Nanobody edits against an Asgard 4Fe-4S protein

The target was a 4Fe-4S dicluster domain-containing protein from the Asgard group.

Target sequence: MDIKIKEEYCKGCEYCIEVCPQEIFQKSKRYNEKGYNVPELNNSKSCTGCKKCELICPEMAITISKEEENKKK

Starting nanobody, numbered sequentially: QVQLVESGGGLVQVGGSLRLSCVVSGSVEDLDLMGWYRQAPGKRREMVADIFRSGRTFYAGSVKGRFTISRDNAKKTSYLQMNNVKPEDTGVYYCRLVDYEAYWGQGTQVTVSS

Backbone model:
Amino acid sequence: MDIKIKEEYCKGCEYCIEVCPQEIFQKSKRYNEKGYNVPELNNSKSCTGCKKCELICPEMAITISKEEENKKK
Amino acid sequence: QVQLVESGGGLVQVGGSLRLSCVVSGSVEDLDLMGWYRQAPGKRREMVADIFRSGRTFYAGSVKGRFTISRDNAKKTSYLQMNNVKPEDTGVYYCRLVDYEAYWGQGTQVTVSS
């Protein structure tokens, strides 16, 4: 699964961290240009593609796609 | 089919209290997020409070310390306790449920009178 985070849209609400059943997202030490703490991917976890994070993000900052089909969508 | 039905709206005096309820009916596997939004005339719908299945809560700054969200998972119900209400709290209050899809109720009117 290809997981994209548009960090410039993020406002640090942490909803993606809370909702992900596979714990793909975790707090990072990075801040975007507006000063919000952004999430990072936990490389030890595997995304199942449920898209709950995409649905829950109030800023629409997260996109889940299959790598091979990314160009078509 | 999933339905969300709000209740408890009505008239309330400035400084008073009101409790809203939202009951979820239909087949819903996960109740990941239950929340309340509101819309005043001529304004955009805004988040008021959210509660996750874990019990973690989030509030808009304008209601923090005055409103409390809670949920009863056995009854598939969320509650919004509104205390110390202000005229700017007037609007239509919508229940929201997020699972694999997002669902909205039809809304309940809250009017704060002086």

All structures and binding outcomes here were computed, and none came from an assay.

1. If I had to sum up the prediction for the binder edit F52→R in a word, it'd be worse. In the starting design, the first incumbent, this CDR2 phenylalanine packed against target Y15, E18 and V19. Arginine gave no reliable binding pose, probably because a flexible, charged chain was a poor substitute for a ring on that partly hydrophobic patch.

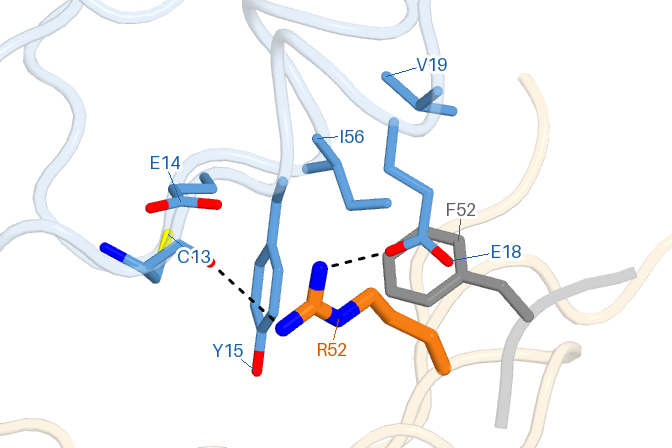
F52→R near target Y15, E18 and V19, with the old side chain gray, the new one orange and target residues blue. Here and below, any dashes link polar atoms that lie close in one sampled model; the text goes by what most predictions agree on, which may be fewer bonds.

2. With E29→Y + E101→R, predicted binding came out about equal to the incumbent's. Binder position 29 in CDR1 had no stable target contact either way, and 101 in CDR3 only grazed target L55, even with its charge reversed. Neither edit was kept.

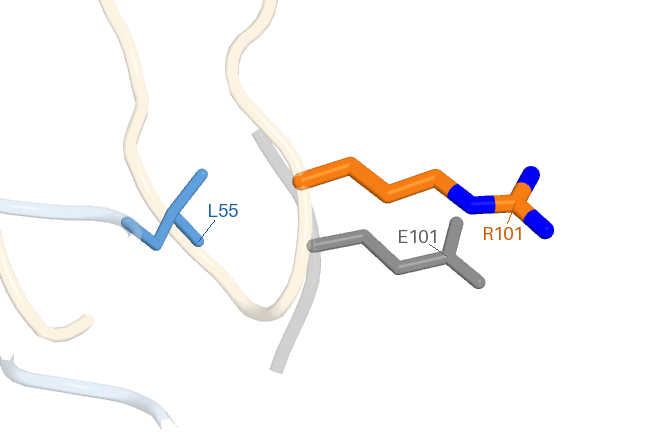
E101→R beside target L55.

3. In the F52→Y mutant, predicted binding was diminished. The ring that had lain against target Y15, E18 and V19 gained only a hydroxyl, yet the complex could no longer be modelled confidently. I'd infer that the site had little tolerance for extra size or polarity.

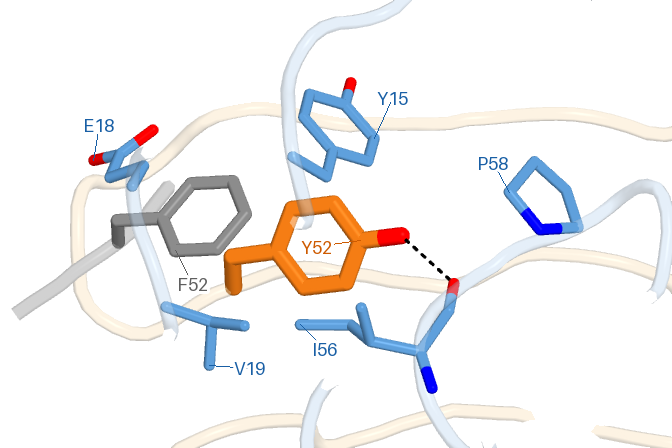
F52→Y near target Y15, E18, V19 and I56.

4. Consider F52→N + Y100→D. Relative to the incumbent, predicted affinity was lowered, and the pose became uncertain. The variant removed both the CDR2 ring and the CDR3 ring that packed on target K52. Aspartate might in principle have paired with that lysine, but its effect couldn't be separated from the loss of binder F52.

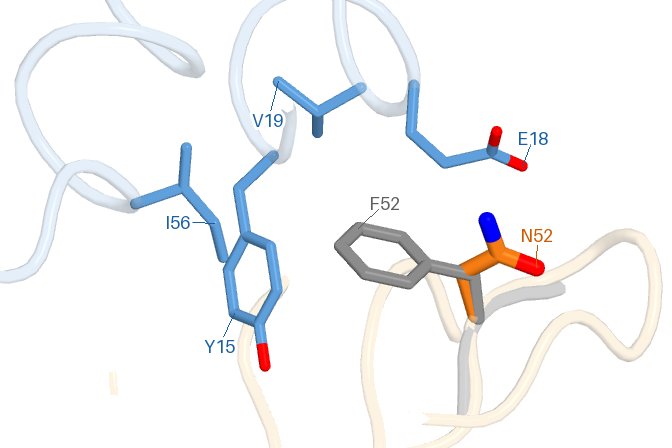
F52→N, overlaid on the incumbent's pose, near target Y15, E18 and V19.

5. For the R56→N + F58→H variant, computed affinity declined. In CDR2, R56 had formed a salt bridge with target E14 and leaned on E18, while F58 packed against target Y15. No dependable pose remained. Losing the positive charge, making the ring more polar, or both could have been responsible.

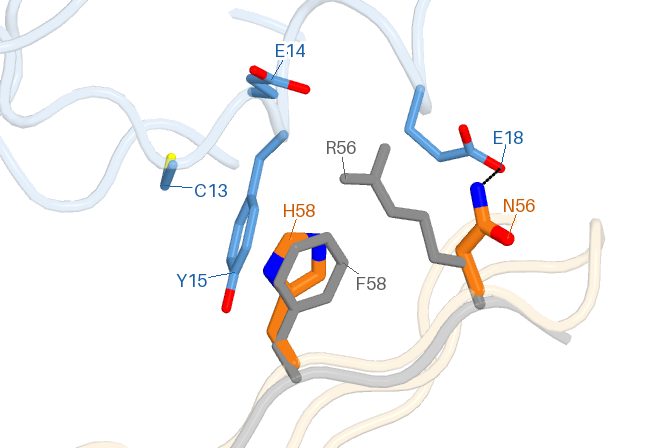
R56→N + F58→H near target E14, Y15 and E18.

6. With F52→P in place, the modelled binder appeared to underperform the incumbent and had no clear placement. Proline probably couldn't cover target Y15, E18 and V19 as the phenyl ring had, and it may also have distorted the CDR2 backbone.

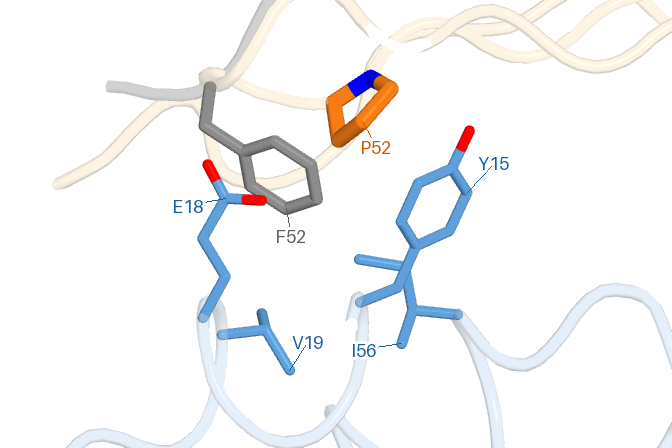
F52→P near target Y15, E18 and V19.

7. My one-word summary of the prediction for S54→E + F58→K would be worse. The serine had hydrogen-bonded to target E18, and the phenylalanine had rested on target Y15. The new pose was unreliable. Placing one carboxylate near another and giving up ring packing were both plausible causes.

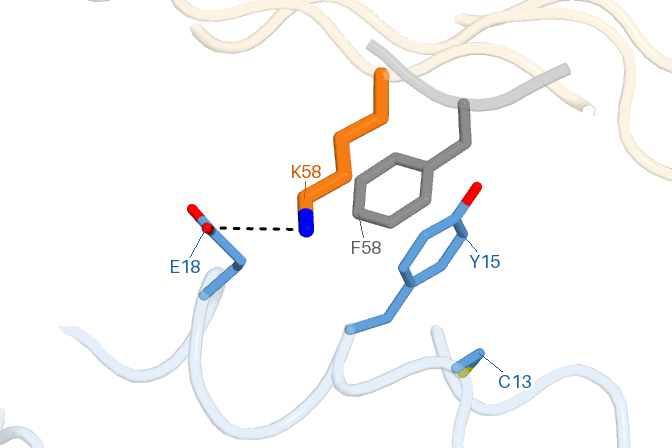
F58→K near target C13, Y15 and E18.

8. With L33→R, predicted binding came out weaker than for the incumbent. This CDR1 leucine had packed against target I56, and arginine left no trustworthy pose. A long, charged side chain was presumably hard to accommodate beside that hydrophobic residue.

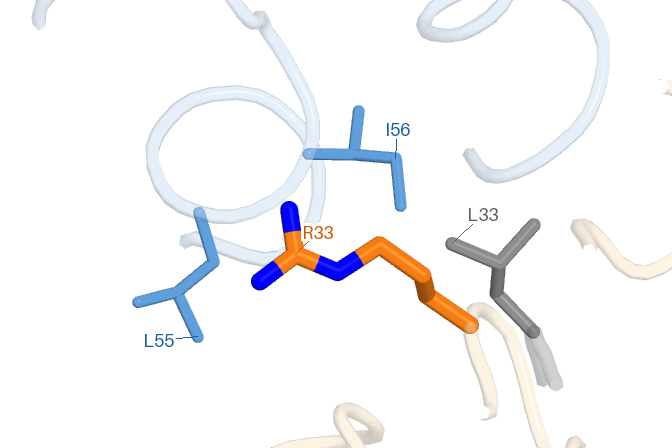
L33→R near target L55 and I56.

9. In the S54→R + T57→A mutant, predicted binding was enhanced, and this became the incumbent. Binder position 54 traded its hydrogen bond with target E18 for a light touch on E23, while 57 stayed without a steady contact. Binder L33 also gained packing on target Y15. Arginine plausibly suited the acidic surroundings, though neither edit was tested alone.

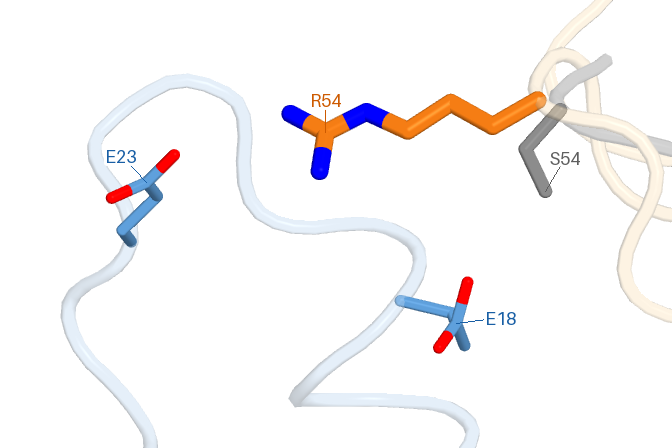
S54→R near target E18 and E23.

10. Take L33→A. Relative to the incumbent, predicted affinity was raised, and the edit was carried forward. Leucine had packed on target Y15 and I56, whereas alanine only brushed I56. Meanwhile, binder R54 gained a hydrogen bond to the backbone of target E18. Given the arginine result in variant 8, I suspect a small residue here let the surfaces settle together better.

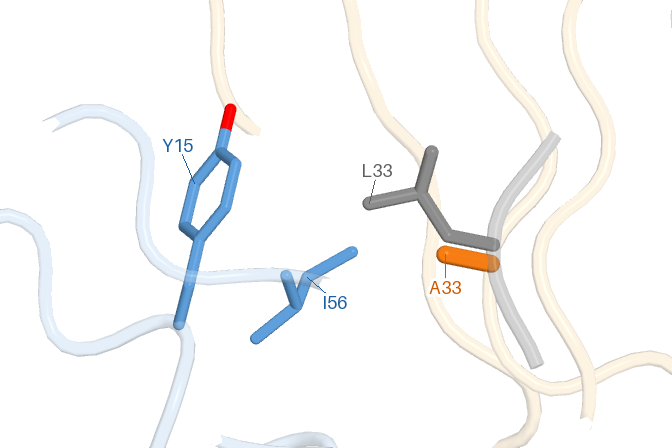
L33→A near target Y15 and I56.

11. For the R54→Y + F58→W variant, computed affinity declined sharply, with no credible pose. It replaced both the arginine bonded to the target's E18 backbone and the ring packed on target Y15 and E18. Lost charge or added bulk might have explained it, but the edits weren't separated.

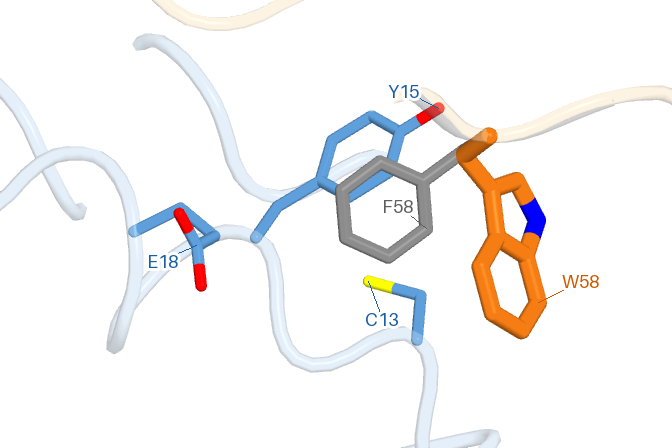
F58→W, overlaid on the incumbent's pose, near target C13, Y15 and E18.

12. With F58→L in place, the binder was predicted to fall far short of the incumbent. The packing against target Y15 and E18 gave way to an unresolved pose. Leucine was still hydrophobic, so this single edit suggested that the flat face of the phenyl ring mattered too.

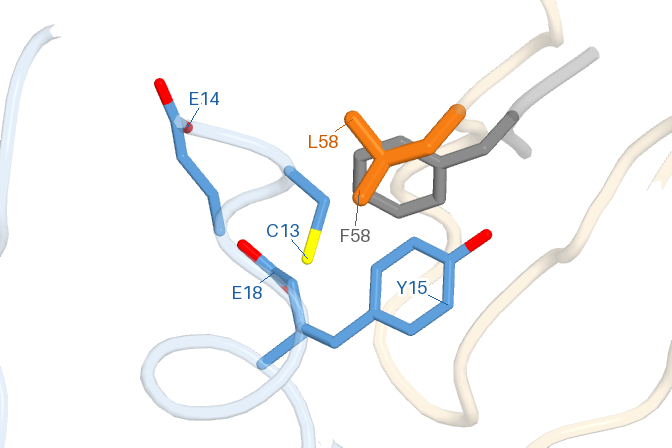
F58→L near target E14, Y15 and E18.

13. Summed up briefly, the prediction for F52→H + R96→M was much worse. Binder F52 by then packed on target I56 as well as Y15, E18 and V19, while R96 in CDR3 only skimmed I56. The variant couldn't be placed confidently. Earlier results made the polar histidine my main suspect, although methionine may have contributed.

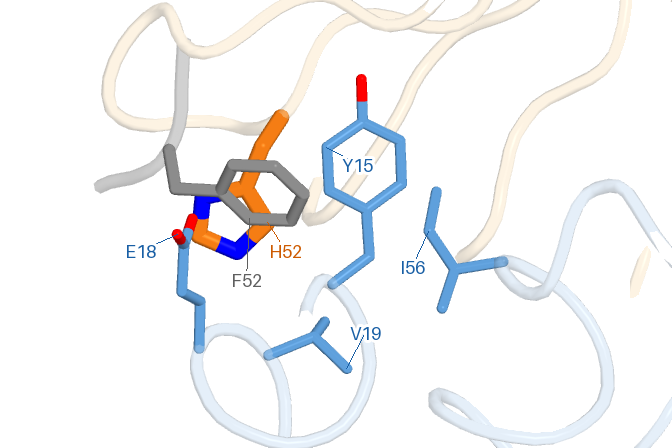
F52→H near target Y15, E18, V19 and I56.

14. With D50→L + F52→V, predicted binding came out far weaker than the incumbent's, and no convincing pose emerged. D50 in CDR2 had both packed against and hydrogen-bonded to target Y15. Leucine's side chain couldn't make that bond, and valine offered much less surface than phenylalanine, so either edit could have hurt.

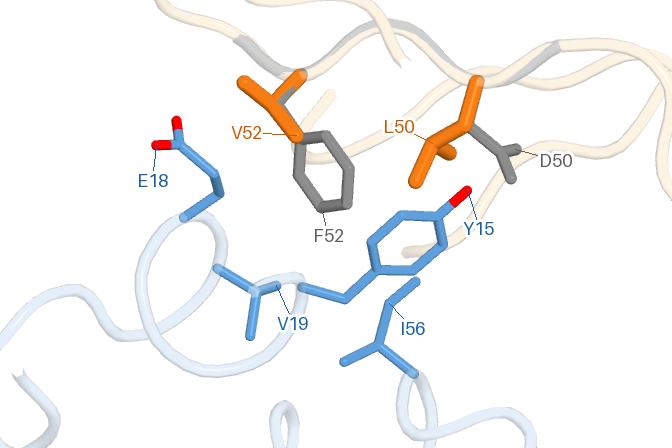
D50→L + F52→V, overlaid on the incumbent's pose, near target Y15, E18, V19 and I56.

15. In the E29→Y + E101→Q mutant, modelled binding was enhanced, giving a new incumbent. Binder position 29 still had no steady contact and 101 still just grazed target L55, so the contacts didn't explain the gain. Variant 2 had been neutral with arginine at 101, but it came from an earlier incumbent, so the comparison didn't isolate glutamine.

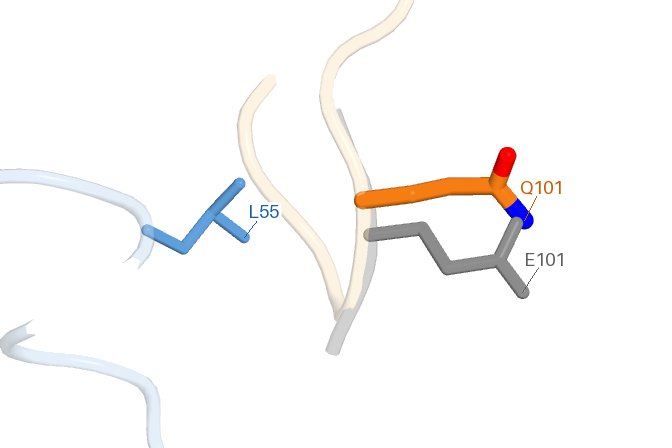
E101→Q beside target L55.

16. Consider R54→L. Relative to the incumbent, predicted affinity was greatly lowered. Arginine had been only lightly touching target C20, P21 and E23, yet leucine left the pose in doubt. This suggested that a positive charge near the target's glutamates, or at least a polar group, mattered more than those light contacts implied.

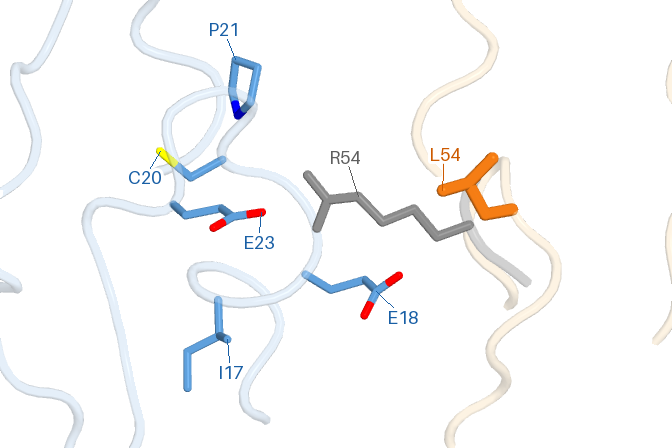
R54→L near target E18, C20, P21 and E23.

17. For the A102→K variant, computed affinity improved, and it took over as incumbent. The CDR3 alanine had scarcely reached target L55, whereas lysine packed against it. The likely benefit came from lysine's long hydrocarbon stem, which could cover the leucine while leaving the charged tip in solvent.

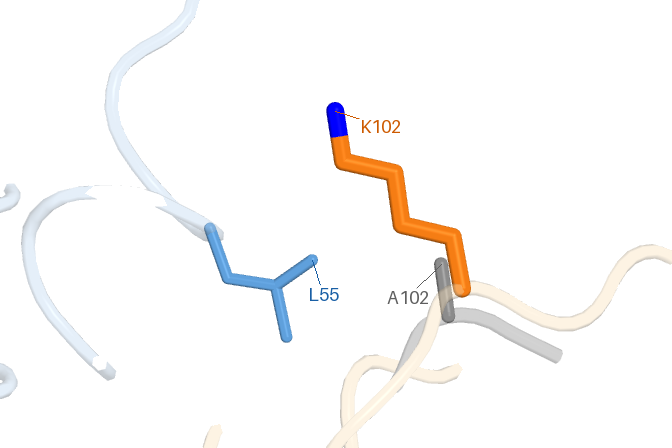
A102→K beside target L55.

18. With F58→Y + Y100→M in place, the modelled binder appeared to underperform the incumbent badly. Binder Y58 kept packing on target Y15 but no longer on E18. Position 100 lost its packing on target K52 and only brushed L55. Two salt bridges also disappeared, from binder R54 to target E23 and from binder R56 to target E18. The disruption thus reached beyond the edited sites, though neither edit could be singled out.

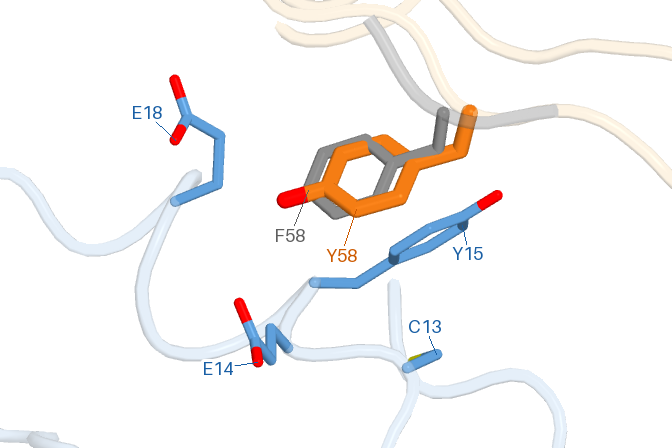
F58→Y near target E14, Y15 and E18.

The best design overall was variant 17, carrying E29→Y + L33→A + S54→R + T57→A + E101→Q + A102→K. It had a confidently modelled interface and was predicted to bind far better than the start.

Final sequence: QVQLVESGGGLVQVGGSLRLSCVVSGSVYDLDAMGWYRQAPGKRREMVADIFRRGRAFYAGSVKGRFTISRDNAKKTSYLQMNNVKPEDTGVYYCRLVDYQKYWGQGTQVTVSS

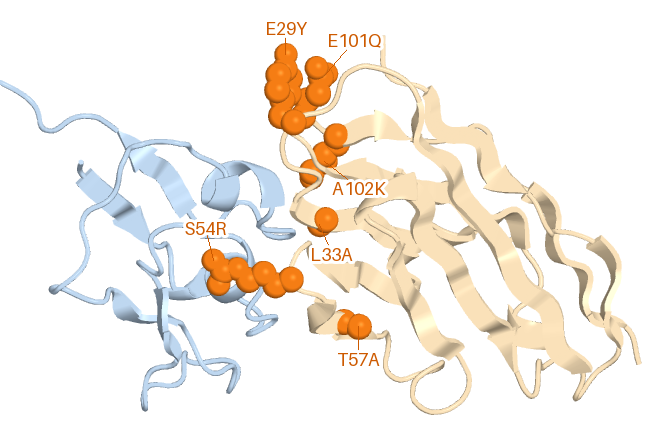
The final complex, with the target pale blue, the binder pale orange and side chains that differ from the start as orange spheres.

For this target, the predictions favored phenylalanine at binder 52, covering target Y15, E18, V19 and I56, and at binder 58, against target Y15 and E18. Binder D50 supplied a hydrogen bond to target Y15. Around that core, the favored design matched charges: binder R54 paired with target E23, binder R56 with target E14 and E18, and binder D30 and D32 with target K52. In CDR3, V98 packed on target L55 and I56, Y100 on target K52, and K102 on target L55. Binder D30, D32 and V98 were never varied, and D50, R56 and Y100 were only changed alongside other edits, so their roles rested mainly on modelled contacts.

The predictions also favored a small residue at binder 33. They argued against arginine there, against leucine at 54, and against replacing either phenylalanine, since every variant that did so fared worse, even with a swap as modest as F52→Y.